# A nanobody against a nuclear transport factor 2 family protein

The target was a nuclear transport factor 2 family protein.

Target sequence: MYSLILLTIVDNEQCHEHKKRNPTQHIVNINIQSMNEISLNSENYIKIENVIRRYLDILYKGDIDLIEKVFLKEATVNSVTDGKIISIDMVGFRERIATRSSPESSGEKRDDKIIMIDISSPTTAMARVECMILKNHYTDYLSLIKVNEKWGIISKVFHMNPET

Starting nanobody, numbered sequentially along the chain: QVQLVETGGGLVQAGGSLRLSCVASGGDFVIVEMGWFRQAPGKERDFVAGIDIMLEEIYYQDSVKGRFTISRDNAKNTVYLQMNSLKPEDTAVYYCKATVYLYSRPHKLSHVWGRGTLVTVSS

Structure prediction before any mutation:
């Protein structure tokens, strides 16, 4: 799908502006530029996916050593519990992961999915993930920012889906 | 300030049952998790059962699985421990513990303990 959007960009304005005495070289220059942009976007997508998969490892394995590699220190975990807002910092999040039995240690089958990754700029992205934790289904919205060439989670907002 | 009050302890014969209650009160807070620990004489305080209210999960120590049931009432500030098929080795002081989110201390979690209630199981 996004390949068609890139082809439209190449076909549209850059071909018009850069049609010069050497049209073959112009087309090659546009393609090289477009390939670099695709490569950079693909690189960021891969990096963000790796951050999110490490985040899912924190949840499934209870691996607290990954928290500082995945979350910014300023990050918060946000939800509504009993009709009231909770916004927990990384100290509280680490404590909750460390003090519970992990799904892996309880013998639960791993069941997590990345539903969507949306990159809005070189420094800003969001993701939607779904997972089973201790027999409950969760939907997580993750906001990510890139700081010092590293992507990290700055906000988790989540909801536990009721059983049917 | 949040306070936890346990009730329901006492003396019971082996094979009997007791129901402990823990009520949380005071201040503007949300309970994140709540549960029970016990301390036998000369021993360390051990986890018994707990409810993670944020994740809606229930946990039991292996030695009490199938005999003890933890539950939460609809008021959401009270937790119960139904103890069935009691054994002399269940004799201990039972403590309620809560992890709370205090709106006076944003972003932080706080831990609160009750004073305990004695359970004695005679042979």
């Amino acid at each position: 799908m996004y390949s068609l959007i890139l082809l439209t960009i190449v076909d549209n304005e850059q071909c018009h502006e850069h049609k010069k005495r050497n049209p073959t070289q112009h087309i090659v220059n546009i393609n090289i530029q477009s390939m670099n942009e695709i490569s950079l976007n693909s690189e960021n997508y891969i990096k963000i996916e790796n951050v999110i998969r490490r985040y899912l490892d924190i949840l499934y394995k209870g691996d607290i050593d990954l928290i500082e590699k995945v979350f910014l220190k300023e990050a918060t975990v946000n939800s509504v519990t009993d009709g009231k807002i909770i916004s927990i910092d990384m100290v509280g999040f680490r404590e909750r992961i460390a003090t519970r039995s992990s799904p892996e240690s309880s013998g639960e089958k791993r069941d997590d999915k990345i539903i969507m990754i949306d990159i809005s700029s070189p420094t800003t992205a969001m993701a939607r993930v779904e997972c089973m934790i201790l027999k409950n289904h969760y939907t997580d919205y993750l906001s990510l920012i890139k700081v010092n060439e590293k992507w990290g989670i700055i906000s988790k907002v989540f909801h536990m889906n009721p059983e049917t | 300030q949040v306070q936890l009050v346990e009730t329901g302890g006492g003396l019971v014969q082996a094979g009997g049952s007791l129901r402990l209650s823990c009520v949380a009160s005071g201040g503007d807070f949300v309970i994140v998790e709540m549960g029970w620990f016990r301390q036998a004489p000369g021993k360390e305080r051990d986890f018994v059962a707990g409810i993670d209210i944020m994740l809606e999960e229930i946990y039991y120590q292996d030695s009490v699985k199938g005999r003890f049931t933890i539950s939460r009432d609809n008021a959401k500030n009270t937790v119960y421990l139904q103890m069935n098929s009691l054994k002399p080795e269940d004799t201990a002081v039972y403590y309620c513990k809560a992890t709370v989110y205090l709106y006076s201390r944003p972003h932080k979690l706080s831990h609160v303990w009750g004073r305990g209630t004695l359970v004695t199981v005679s042979s």

Every structure and binding effect we will discuss was computed, and none was measured.

## CDR1 and CDR3 along the target's strands

In the first variant, V30->M + H107->N + L109->K was predicted to weaken binding sharply. In the starting binder, V30 lay against target T81, K84 and I86, H107 hydrogen-bonded to target S87 and D89, and L109 covered target I88, G92 and R96. The variant had no reliable pose. Lysine may have suited that partly nonpolar, positively charged patch poorly, but we cannot separate the substitutions.

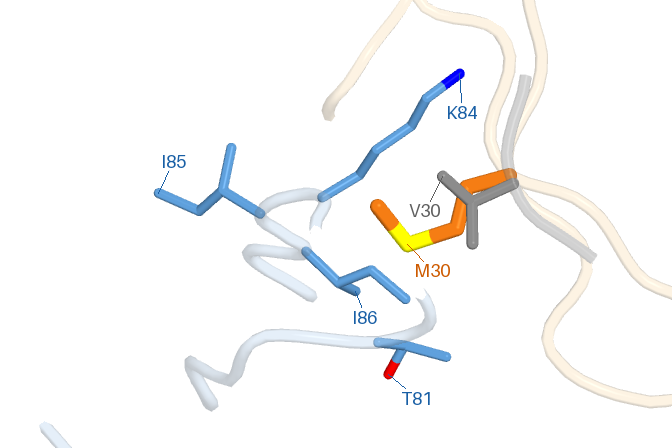
V30->M laid onto the earlier pose near T81, K84 and I86, with the old side chain gray, the new one orange and target residues blue. Each close-up shows one of several predicted models, with close polar atoms joined by dashes; a bond that most other predictions lack is treated as absent in the text.

With Y101->M, predicted binding stayed put. The tyrosine had touched target I86 and S87 and hydrogen-bonded to the S87 backbone; methionine kept only the packing on S87. That hydrogen bond appeared dispensable, though the tyrosine stayed in the design.

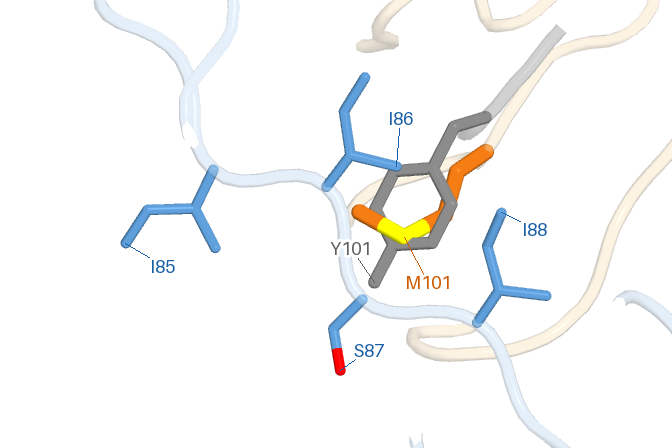
Y101->M beside target I86, S87 and I88.

## The target's R96 and the flanks of the site

The computed result for D52->P was a large loss. This CDR2 aspartate had formed a salt bridge with R96, on a target helix, and no dependable pose remained. Proline both removes the charge and constrains the backbone, so either could have been responsible.

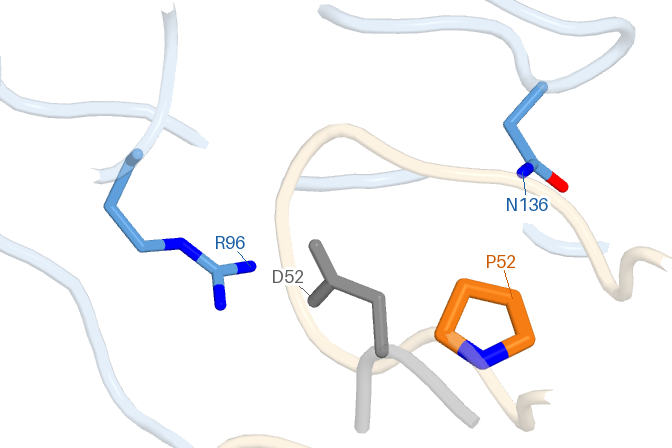
D52->P with target R96 and N136.

The V30->L + E57->Y + H111->N variant was predicted to bind more strongly than the best design so far. Leucine kept contact with target T81 and I86, tyrosine stayed on target L134 without the glutamate's hydrogen bond to N136, and asparagine preserved a hydrogen bond to target E95. Binder Y59 also shifted from target L134 to S101. No single substitution could take the credit, and all three were carried forward.

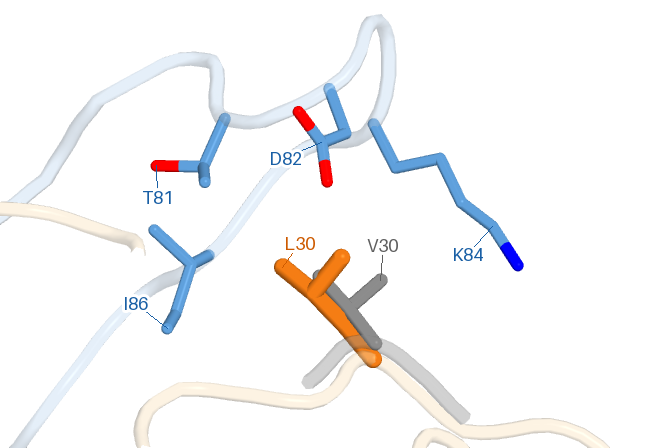
V30->L near target T81, K84 and I86.

L30->S + Y101->G + K108->R was predicted to weaken binding severely, leaving no trustworthy pose. Arginine could in principle have kept the lysine's salt bridge with target D89. Serine and glycine, however, stripped away side chains that had rested on target I86, which seemed the likelier problem.

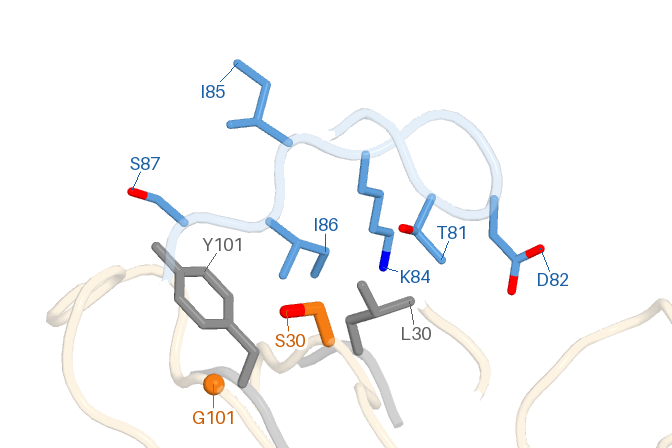
L30->S + Y101->G along target T81, I86 and S87.

## CDR2 and the target's hydrophobic residues

With M54->Y + L55->A, predicted binding fell steeply, and the complex could not be modelled reliably. M54 had nestled among target T81, I86, I88, R96 and F158, while L55 leaned on target R100 and Y138. A rigid ring may have crowded the first site, and alanine may have underfilled the second.

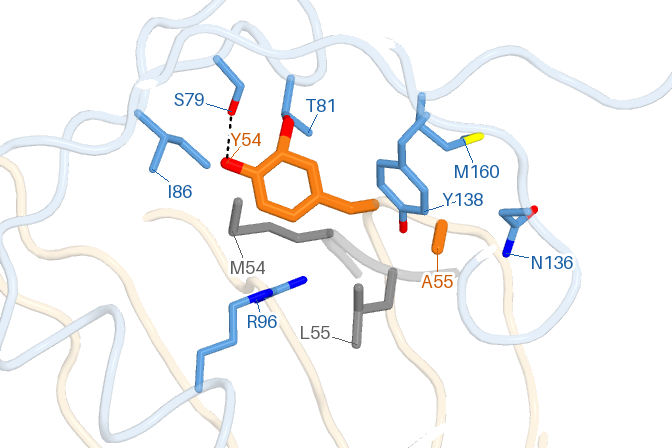
M54->Y + L55->A among target I86, R96 and Y138.

The prediction for M54->N alone was a large loss, again without a credible pose. Here we could pin the effect on one position. A short, polar amide was presumably a poor replacement for a flexible, nonpolar chain among the target's isoleucines and phenylalanine.

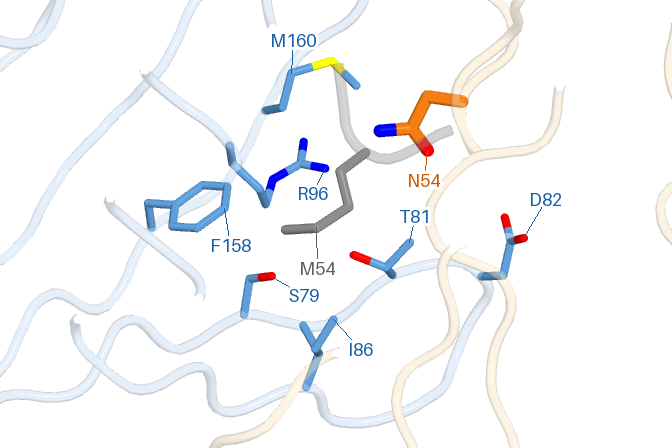
M54->N laid onto the earlier pose, near target I86, R96 and F158.

The Y57->N variant was expected to bind about as strongly as the best design so far. Asparagine stayed on target L134 and added hydrogen bonds to target N136 and Y138, but binder L55 lost its backbone bond to N136 and binder Y59 lost its bond to target S101. The trade apparently came out even, and tyrosine was retained.

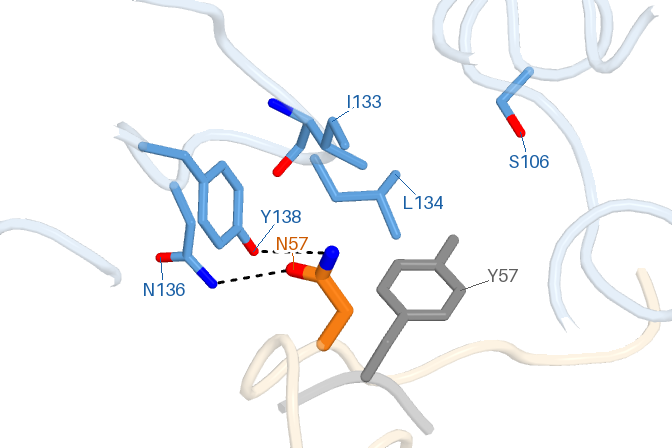
Y57->N near target L134, N136 and Y138.

## Around the target's I85 and L134

I53->V + Y103->F was predicted to weaken binding greatly. I53 had only grazed target T81 and D82, and valine made no lasting contact. Phenylalanine still touched target K84 but lost the tyrosine's packing on I85 and its hydrogen bond to that residue's backbone. The missing hydroxyl was a plausible cause, although binder M54 also slipped off target T81.

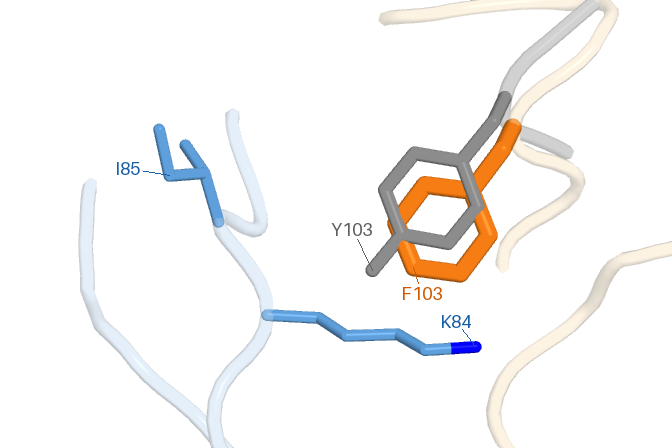
Y103->F beside target K84 and I85.

With Y57->I, predicted binding went up. Where tyrosine had packed only on target L134, isoleucine reached I133 as well; binder L55 also gained contact with target F158, and binder Y59 returned to L134. A branched, nonpolar side chain seemed to fit this aliphatic patch better than a ring or an amide. This became the best design so far.

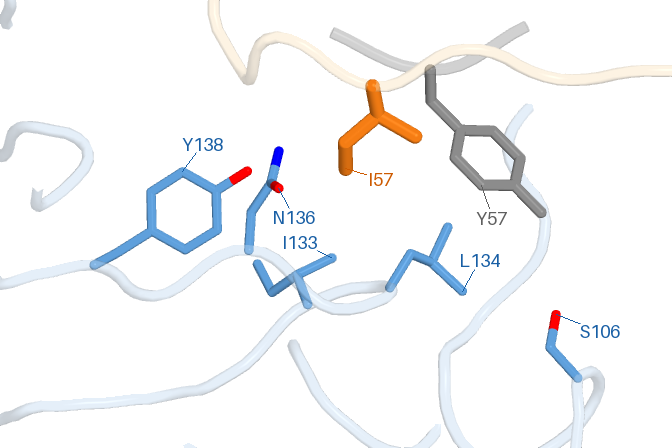
Y57->I near target I133 and L134.

## CDR1 and CDR3 on the strands and helix

The computed outcome for L30->F + Y101->K + Y103->D was a large loss. Phenylalanine kept the leucine's contacts and added target D82, but lysine only brushed target I86 and S87, and aspartate left target K84 and I85. Binder H107 also lost its backbone pairing with S87. Since methionine had been tolerated at 101, I would suspect the new charges or the loss of Y103, though none was isolated.

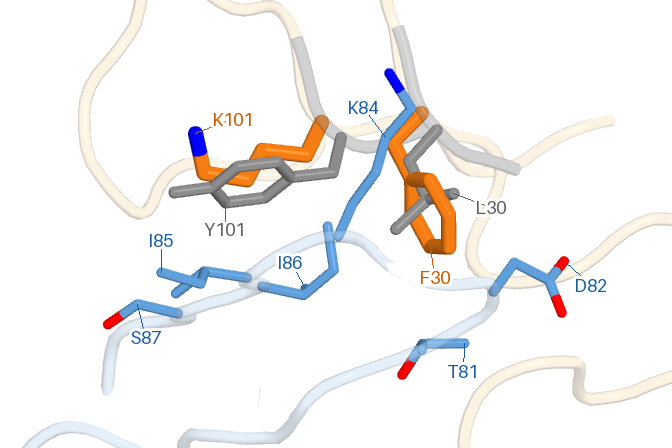
L30->F + Y101->K near target D82, K84, I86 and S87.

The E33->S + L109->M variant was predicted to bind less strongly than the best design so far. Methionine kept the leucine's contacts with target I88, G92 and R96, whereas serine gave up the glutamate's salt bridge to R96. That lost charge pairing was the more natural explanation.

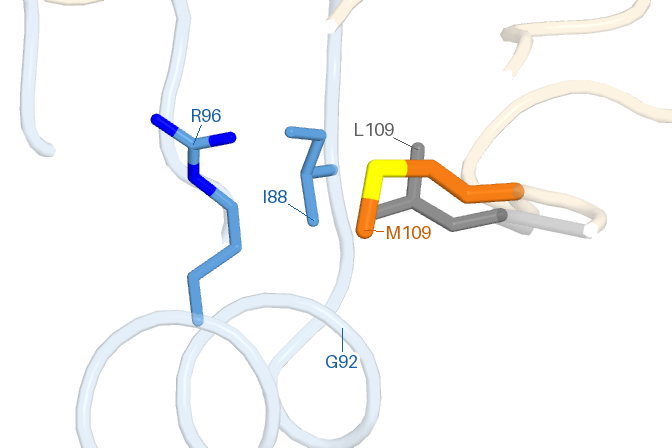
L109->M against target I88, G92 and R96.

## The CDR2 backbone beside the target's Y138

I53->L + L55->P was predicted to weaken binding drastically, and no convincing pose emerged. I53 had hardly met the target, but L55 had packed on target Y138 and F158 and made backbone hydrogen bonds to N136 and Y138. Proline lacks an amide hydrogen and restricts the loop, so it may have disrupted that arrangement.

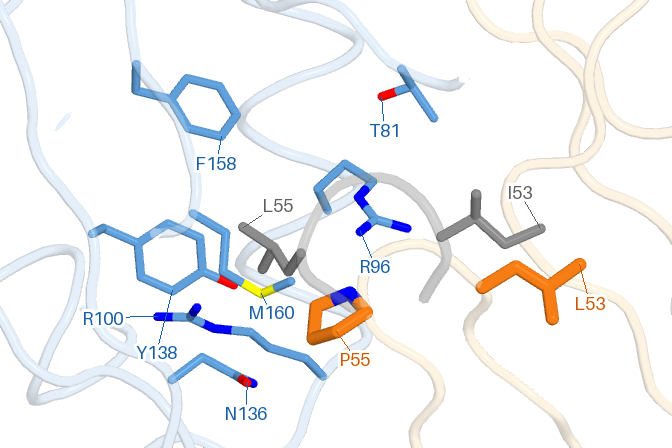
I53->L + L55->P near target T81, N136, Y138 and F158.

With L55->K, predicted binding went down. Notice that lysine kept the backbone hydrogen bonds and the packing on target Y138 and F158. It also brought a positive charge close to target K156, so repulsion probably contributed.

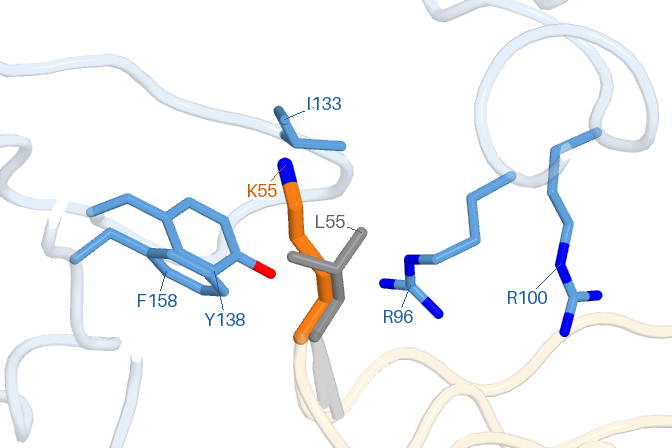
L55->K among target R100, Y138 and F158.

## CDR1 and CDR3 from the target's T81 to R96

The prediction for L30->T + I31->L was a gain. Threonine held on to target T81 and I86 while releasing K84, and L31 lightly touched T81, where isoleucine had made no persistent contact. Binder K108 regained its packing on target D89. These small shifts did not clearly explain the result, and both substitutions were carried forward.

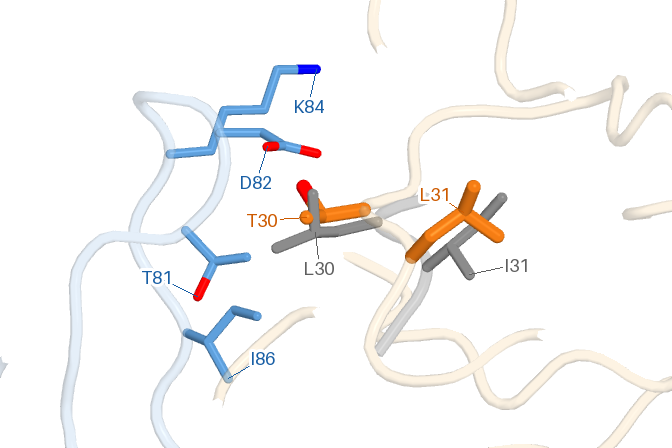
L30->T + I31->L near target T81, K84 and I86.

The D28->T + H107->L + L109->I variant was predicted to bind far less strongly than the best design so far, and its pose was unreliable. D28 had only skimmed target K84, but H107 had hydrogen-bonded to target S87 and D89, and L109 had covered target I88, G92 and R96. Leucine cannot supply histidine's side-chain hydrogen bonds, and isoleucine branches closer to the backbone than leucine; either might have mattered.

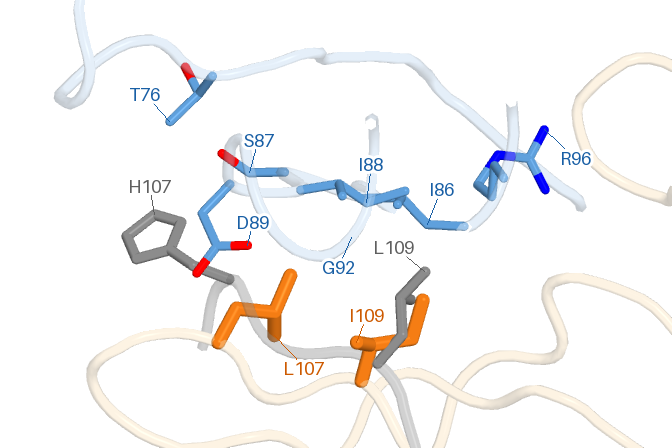
H107->L + L109->I laid onto the earlier pose, near target S87, I88, D89 and R96.

V32->M was predicted to weaken binding sharply. Valine had rested on target R96, while methionine found no stable contact. The pose shifted too: binder T30 left target I86, binder R72 lost its salt bridge to target D82, and binder Y101 lost its hydrogen bond to target S87. The longer chain probably did not fit the valine's space.

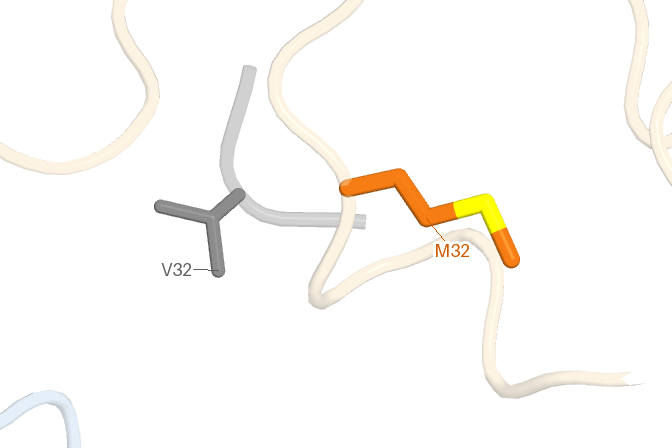
V32->M with the old binder laid onto the new pose, and no target residue close enough to be drawn.

## The whole interface

The best design overall carried V30->T + I31->L + E57->I + H111->N. It had a confidently modelled interface and was predicted to bind far better than the starting nanobody.

Final sequence: QVQLVETGGGLVQAGGSLRLSCVASGGDFTLVEMGWFRQAPGKERDFVAGIDIMLEIIYYQDSVKGRFTISRDNAKNTVYLQMNSLKPEDTAVYYCKATVYLYSRPHKLSNVWGRGTLVTVSS

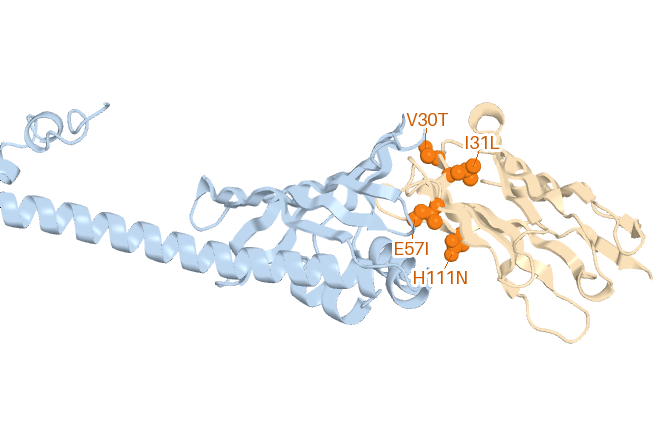
The final complex, with the target pale blue, the binder pale orange and the side chains that differ from the start as orange spheres.

So what did this target want? The predictions favored nonpolar side chains in CDR2: methionine at binder 54 against target I86, I88 and F158, leucine at 55 against Y138 and F158, and isoleucine at 57 against I133 and L134. Around target R96, they favored a compact valine at binder 32, acidic residues at 33 and 52, and leucine at 109.

Along the target's stretch from K84 to D89, the favored designs kept the hydrogen bonds of binder Y103 and H107 and the salt bridge of K108, although these positions were only changed in combination with others. Binder 101 accepted tyrosine or methionine, and the improved designs had leucine or threonine at 30.

The predictions argued against proline in CDR2, a short polar residue at 54, a positive charge at 55 and a longer chain at 32. Extra hydrogen bonds at 57 brought no predicted benefit, whereas a better nonpolar fit there did.